Engineer: The target is an acylphosphatase from Thermoanaerobacterium sp. RBIITD, and the binder is a nanobody.

Target sequence: MMCVLAIININGIVKIEKKMCIRKGCIPTMKKMVHLKLTGYVQGVGLRYSVYRMACNLNITGYAKNLYDGSVEIVAEGDEENIKELIYYIKNGLRWAQVDNVEEKWEDYKGEYSNFDIR

Starting nanobody: QVQLQESGGGLVQAGDSLRLSCTTSGSTYNIDMLGWFRQAPGEEREFGASILWDGITYYADSVKGRFTISRDNAKNTVYLQMNSLKAEDTAVYYCAARQPTKYTSYKFTIYWGQGTQVTVSS

Backbone model:
């Protein structure tokens, strides 16, 4: 993962994290909102709690909710790159869930959530 | 294919200890992870603990320091030692086994036991 912004300045020493940071640090991150629908073996396997923990670590707000059709709905607001990291975790990092498909609908940031809830 | 049978549940007092056992049988040669989940009345089944083929363990925050998962390969058995039990530990406890589909670990099958009831009274 590359930060495309300016060179990161740490203690007066120029440091390039991920080869793309220049001048005043990383790329200005855009805040975004995404609606996700996860299908597969996604309920009853600790998925919502795992997503909640990762979202909190990434300063992502929103919620994760079991739907009656057996899928999981996730709404995530925050830094676009952190949301992409959350999606990568959902696809690759869960140990007991088997996520067969992730539908993504990206939207402009609305600032509707102050925390991340398990619903 | 893979069968799991839990045992060791029962009624205990808060503060007591209890050890659950789960015997595995069938086509178990490539199971890469064993674990315990629990489901309290009215709640979704939640993760408790897991042990990987290489011995690495993971625990839910709610049980860290009180529960210990272990296994005895000679007996094809995985254990959950539960210490300092609390009323909120009351649940049906399910053993689970993860078997990768053939030559890859990115797809897998989870086998579940039938569950054993643990009730912790005050």
């Amino acid at each position: 993962m590359m930060c495309v912004l300016a060179i990161i300045n740490i203690n007066g020493i120029v440091k390039i994290e991920k080869k793309m940071c220049i001048r005043k640090g990383c790329i200005p991150t855009m805040k975004k909102m995404v609606h996700l629908k996860l299908t597969g073996y996604v309920q009853g396997v600790g998925l919502r709690y795992s997503v909640y923990r990762m979202a909190c670590n990434l300063n992502i707000t929103g919620y994760a909710k079991n739907l009656y059709d057996g899928s999981v709905e996730i709404v995530a607001e925050g830094d676009e790159e952190n949301i992409k990291e959350l999606i990568y975790y959902i696809k690759n990092g869960l140990r007991w869930a088997q996520v067969d498909n992730v539908e993504e609908k990206w939207e402009d940031y609305k600032g509707e959530y102050s925390n991340f809830d398990i619903r | 294919q893979v069968q799991l049978q839990e045992s060791g549940g029962g009624l205990v007092q808060a503060g007591d200890s209890l050890r659950l056992s789960c015997t595995t049988s069938g086509s178990t040669y490539n199971i890469d992870m064993l674990g315990w989940f629990r489901q309290a009345p009215g709640e979704e089944r939640e993760f408790g603990a897991s042990i990987l083929w290489d011995g690495i363990t993971y625990y839910a925050d709610s049980v860290k320091g009180r529960f210990t998962i272990s296994r005895d390969n000679a007996k094809n058995t995985v254990y959950l030692q539960m210490n300092s039990l609390k009323a909120e530990d009351t649940a049906v406890y399910y053993c689970a086994a993860r078997q990768p589909t053939k030559y890859t670990s990115y797809k897998f099958t989870i086998y579940w036991g039938q569950g054993t009831q643990v009730t912790v009274s005050s």

Where does it sit?

Analyst: Against the target's Leu94–Gln98 loop, its Gly44–Gly46 loop and the helix carrying Arg48, Tyr49 and Arg53. Numbering runs sequentially along each chain, with no antibody scheme. Every structure here, and every gain, loss or tie, is computed rather than measured.

Engineer: Does the Y58D mutant hold the target more tightly?

Analyst: Yes, the predicted grip is far tighter. In CDR2, Tyr58 lies against the target's Arg95 and hydrogen-bonds to it. Asp58 instead forms a salt bridge with the target's Arg53. The binder's Asp61 loses its bonds to that helix, while its Phe47 and Ala60 settle against the target's Tyr49. An acid seems to suit this arginine-rich surface. This becomes the baseline.

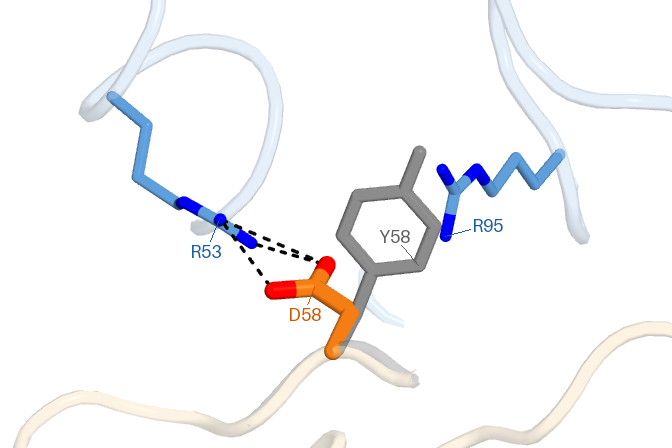
Y58D near the target's Arg53 and Arg95, with the old binder overlaid on the new pose; old side chains are gray, new ones orange and target residues blue. Dashes in these pictures mark polar contacts in a single prediction; the text counts only contacts that most of the models share.

Engineer: What does Y59V do to binding?

Analyst: Essentially nothing, by prediction. Tyrosine or valine, this CDR2 residue only grazes the target's Tyr49 and Arg53. The baseline stays.

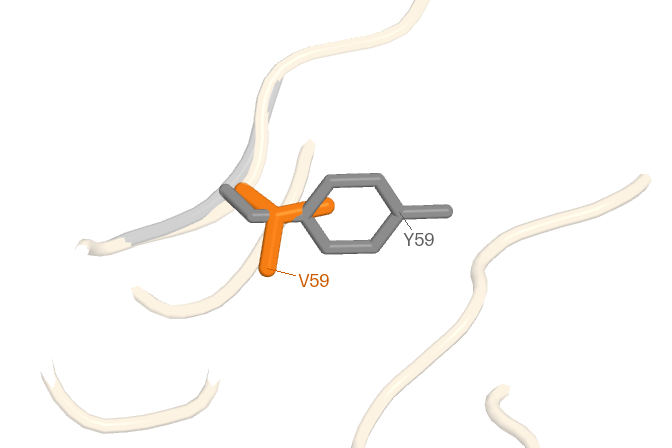
Y59V, with no target residue near enough to draw.

Engineer: Can I order S50W without worrying about losing binding?

Analyst: No, predicted binding drops sharply. Ser50 in CDR2 rests against the target's Trp96. Tryptophan also reaches the target's Arg95, but its bulk may distort the fit, and the binder's Arg98 ends up near that like-charged arginine. Ser50 stays.

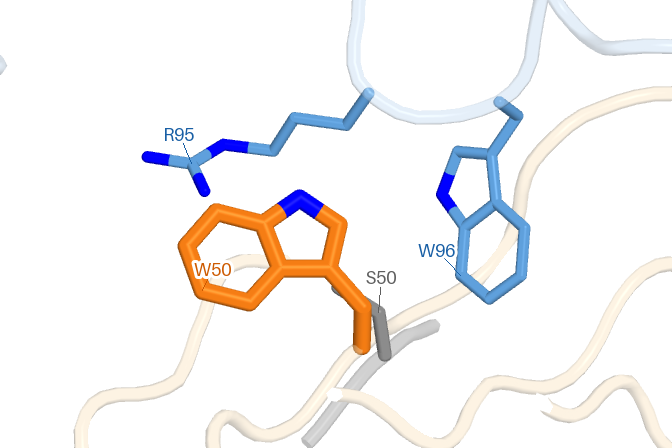
S50W beside the target's Arg95 and Trp96.

Engineer: Do Y59V, R98K and F108D together tighten the hold?

Analyst: Seemingly not; the modelled grip loosens. In CDR3, Lys98 keeps the arginine's hydrogen bond to the backbone of the target's Arg95. Asp108 keeps a backbone bond to the target's Gln98 but loses Phe108's packing on target residues Arg95 to Ala97. That loss is a plausible cause, though it isn't isolated. None is kept.

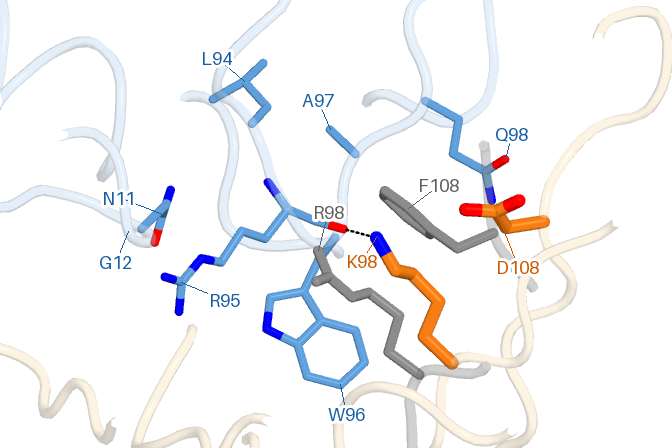
F108D and R98K near the target's Asn11, Gly12 and Leu94–Gln98.

Engineer: What consequence does L52V have?

Analyst: Computed binding is about unchanged. Both side chains merely brush the target's Arg95 from CDR2, so shortening this one seems to cost little. Leu52 stays.

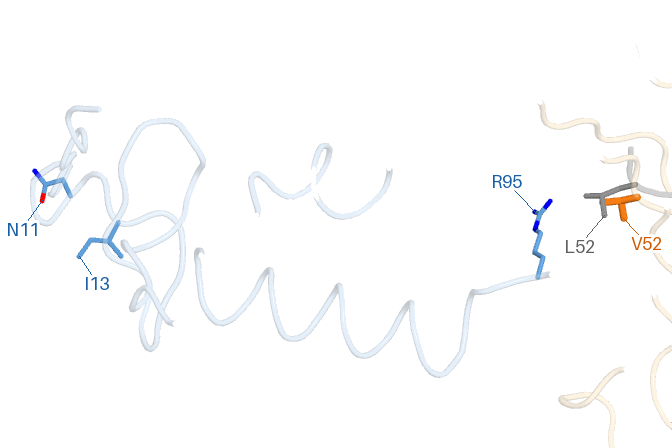
L52V near the target's Asn11, Ile13 and Arg95.

Engineer: Is A96M safe to order?

Analyst: No, binding is expected to fall steeply. The binder's Ala96, in CDR3, sits against the target's Trp96. With methionine, no reliable pose emerges, which suggests little room there. Alanine stays.

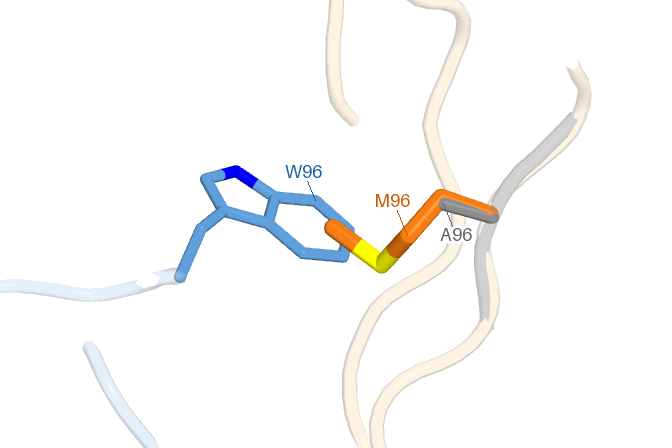
A96M overlaid on the earlier pose, beside the target's Trp96.

Engineer: Does D58I grip more firmly?

Analyst: No, the predicted grip is much looser. Isoleucine touches the target's Arg95, as tyrosine does, but gives up the salt bridge to its Arg53. Charge appears to matter more than bulk here, so Asp58 stays.

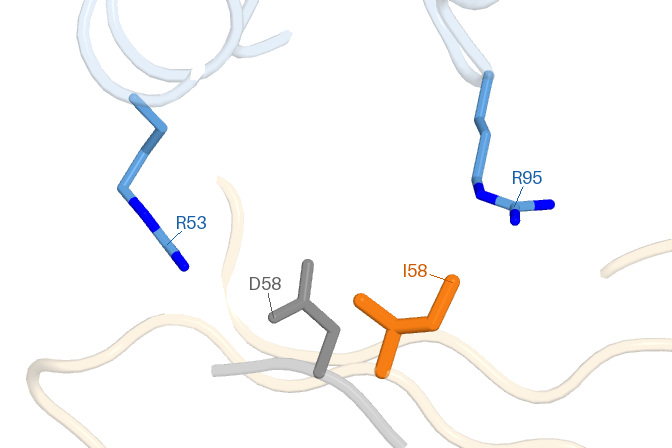
D58I near the target's Arg53 and Arg95.

Engineer: How do M33L and S50D affect binding?

Analyst: It becomes stronger in the prediction. Leu33 in CDR1 covers the target's Arg95 and Trp96, as methionine does. Asp50 keeps serine's contact with Trp96, adds a hydrogen bond to it and forms a salt bridge with Arg95. The binder's Glu44 leaves the target's Gly44. The new polar bonds probably help, although the changes arrive together. Both join the baseline.

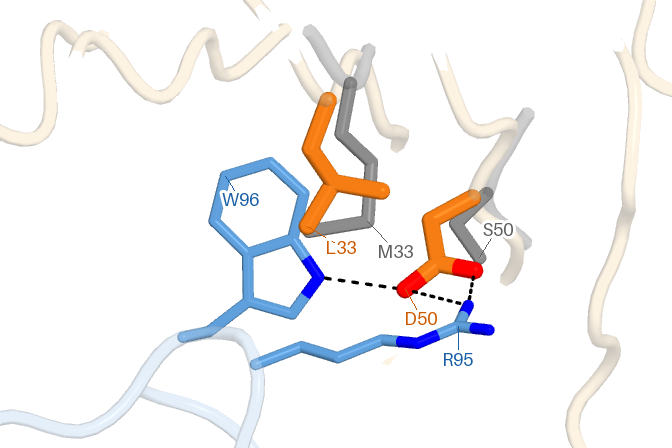
M33L and S50D beside the target's Arg95 and Trp96.

Engineer: Can I order I56L with Y106F without losing binding?

Analyst: Yes, predicted binding holds steady. Ile56 in CDR2 only skims the target's Arg95, and Tyr106 in CDR3 makes a backbone bond to its Gln98. Neither replacement keeps a consistent contact, so those interactions seem dispensable. The baseline is unchanged.

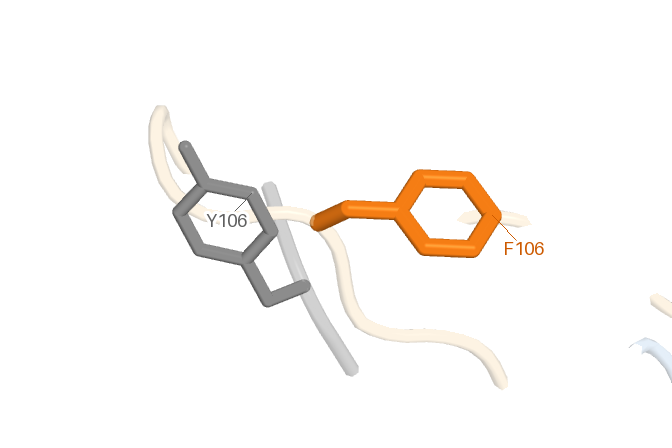
Y106F, with no target residue within drawing range.

Engineer: Do L34D, L52Y and F108L give a tighter hold?

Analyst: Seemingly not; the computed hold weakens. Tyr52 keeps leucine's contact with the target's Arg95 and also reaches its Ile13. Binder positions 34 and 108 touch the target only lightly before and after, so the contacts don't explain the drop. Asp34 may put a charge into the nanobody's core, but that is conjecture. All are dropped.

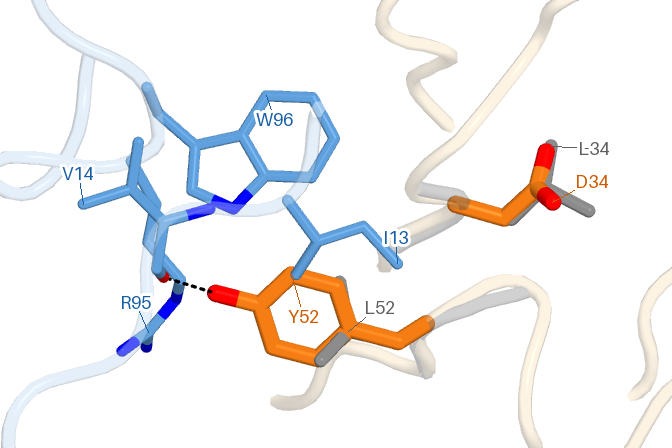
L52Y and L34D near the target's Ile13, Val14, Arg95 and Trp96, with the old binder overlaid on the new pose.

Engineer: What follows from G35T with D50E?

Analyst: Predicted binding becomes far weaker, with no dependable pose. Gly35 in CDR1 lies just by the target's Trp96, and Asp50 bonds to that same residue. Enlarging both may crowd it. Neither is kept.

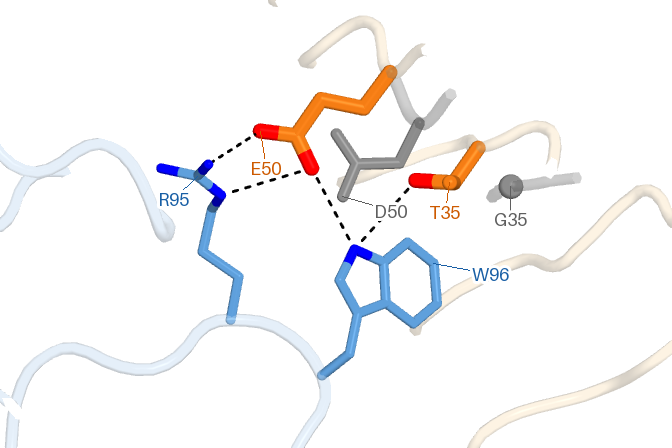
D50E and G35T near the target's Arg95 and Trp96.

Engineer: Could I order L52F, T101R and I110V without risking binding?

Analyst: Yes, predicted binding improves. Phe52 takes over leucine's contact with the target's Arg95. In CDR3, Val110 meets the target's Trp96 as isoleucine does, while position 101 has no stable contact either way. The binder's Asp58 now packs against Arg95, and its Tyr106 and Phe108 against the target's Gln98. The fit looks snugger, but no single change can take the credit. All three enter the baseline.

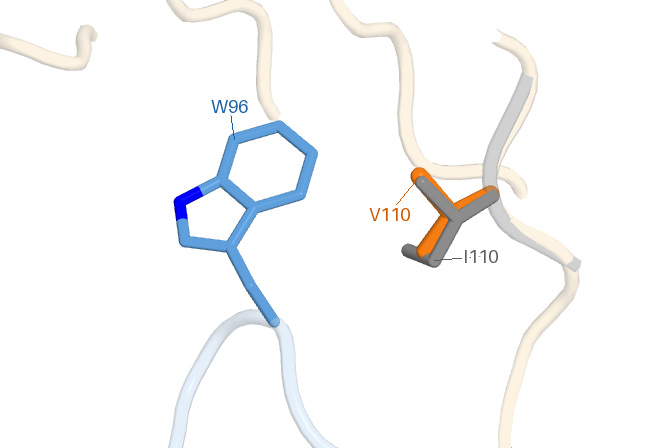
I110V beside the target's Trp96, with the old binder overlaid on the new pose.

Engineer: Does the mutant with D32K, D50L and F108Y hold on better?

Analyst: No, its modelled grip loosens greatly. Leu50 touches the target's Arg95 and Trp96 but cannot make aspartate's salt bridge or hydrogen bond. Tyr108 retains only the backbone bond to the target's Gln98, losing phenylalanine's packing along that loop. Position 32 in CDR1 stays out of steady contact. Either loss could matter, and the baseline stands.

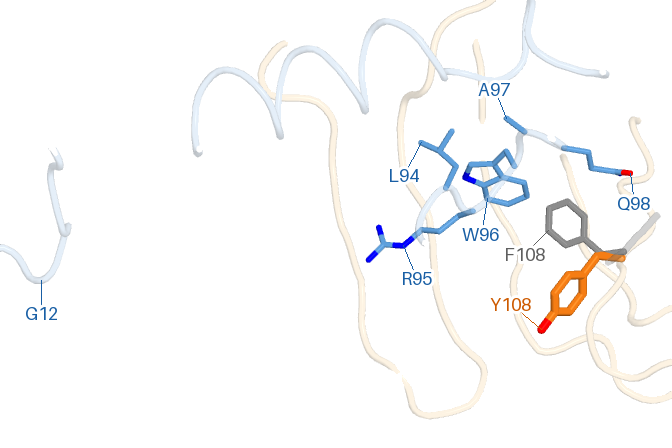
F108Y near the target's Gly12 and Leu94–Gln98.

Engineer: What does D50E do alone?

Analyst: Binding is predicted to weaken. Glutamate keeps the salt bridge to the target's Arg95 and the hydrogen bond to its Trp96, but no longer packs on that ring. The binder's Asp58, Arg98 and Tyr106 lose packing too. The extra methylene probably pushes the loop out of its close fit, so Asp50 stays.

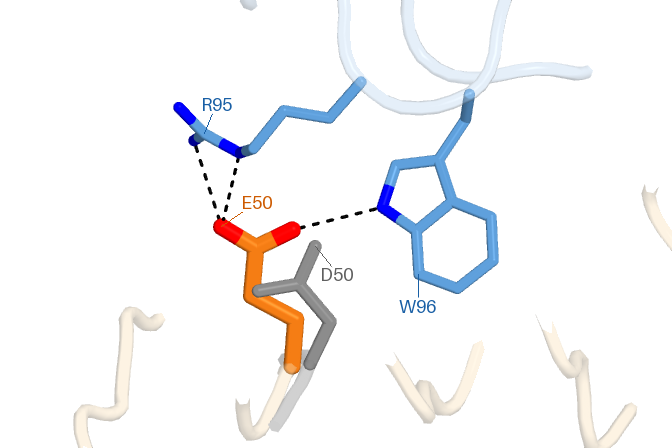
D50E beside the target's Arg95 and Trp96.

Engineer: Can I safely order D50S with D58Y?

Analyst: No, expected binding falls a long way. Restoring these starting residues removes the aspartates' salt bridges to the target's Arg53 and Arg95. Ser50 hardly reaches the target's Trp96, Tyr58 finds no lasting contact, and the binder's Phe47 and Ala60 lose their packing on the target's Tyr49. The other retained changes apparently cannot compensate, so both acids stay.

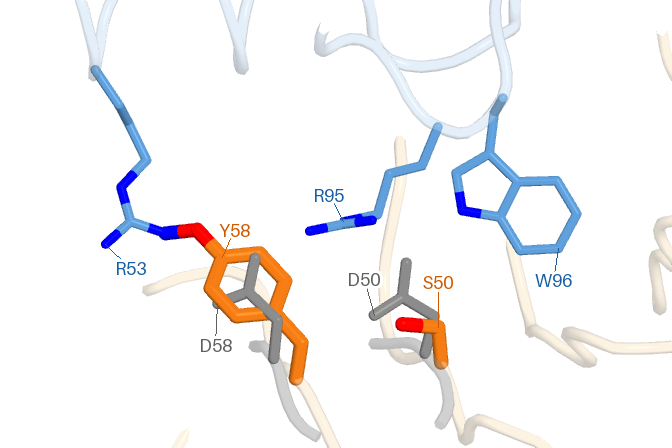
D58Y and D50S near the target's Arg53, Arg95 and Trp96.

Engineer: Do G35K, F52S and A96Y strengthen the grip?

Analyst: No, the predicted grip is far weaker, and no trustworthy pose appears. The binder's Gly35 and Ala96 border the target's Trp96, so large replacements probably crowd it. Serine also removes the Phe52 ring that lies against the target's Arg95. These effects can't be separated, and none of the changes is kept.

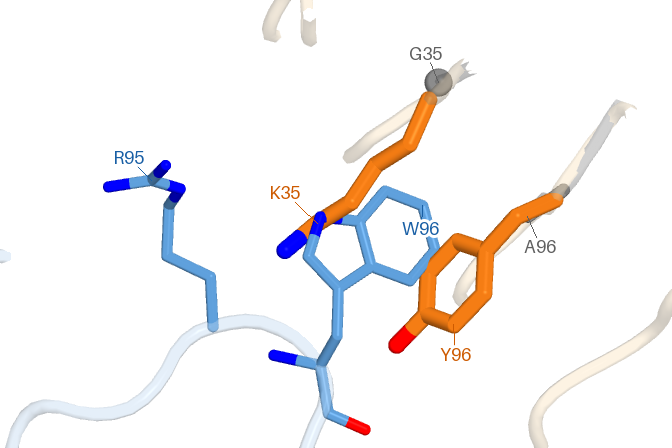
A96Y and G35K overlaid on the earlier pose, near the target's Arg95 and Trp96.

Engineer: Which design comes out best?

Analyst: The baseline carrying M33L, S50D, L52F, Y58D, T101R and I110V. Its predicted binding is far better than the start's, and its interface is modelled confidently.

Final sequence: QVQLQESGGGLVQAGDSLRLSCTTSGSTYNIDLLGWFRQAPGEEREFGADIFWDGITDYADSVKGRFTISRDNAKNTVYLQMNSLKAEDTAVYYCAARQPRKYTSYKFTVYWGQGTQVTVSS

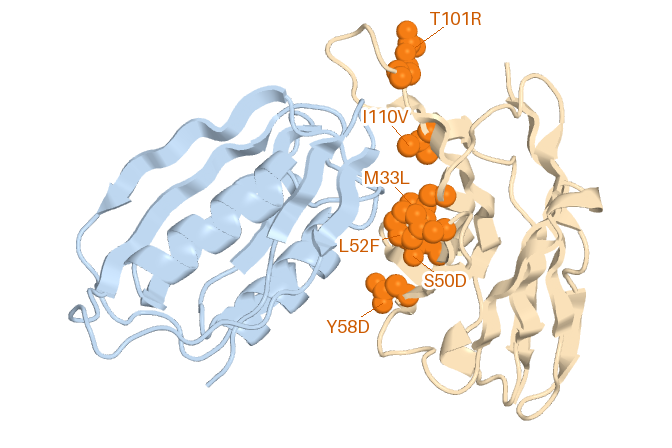
The final complex, with the target pale blue, the binder pale orange and side chains that differ from the start as orange spheres.

Engineer: So what does this target want from a binder?

Analyst: The predictions favor acids facing its Arg53 and Arg95: aspartate at binder position 58, and aspartate rather than the longer glutamate at 50. They favor enclosing the target's Trp96 with the binder's Leu33, Phe37, Phe108 and Val110, while keeping its Gly35 and Ala96 small. The binder's Phe52 and Arg98 engage Arg95, its CDR3 backbone bonds to the target's Gln98, and its Phe47 and Ala60 rest on the target's Tyr49.

They disfavor losing either aspartate or adding bulk at binder positions 50 and 96, and probably at 35. Replacing Phe108 also looks risky, though it is only ever changed alongside other residues. Binder positions 56, 59 and 106 appear tolerant of the substitutions tried.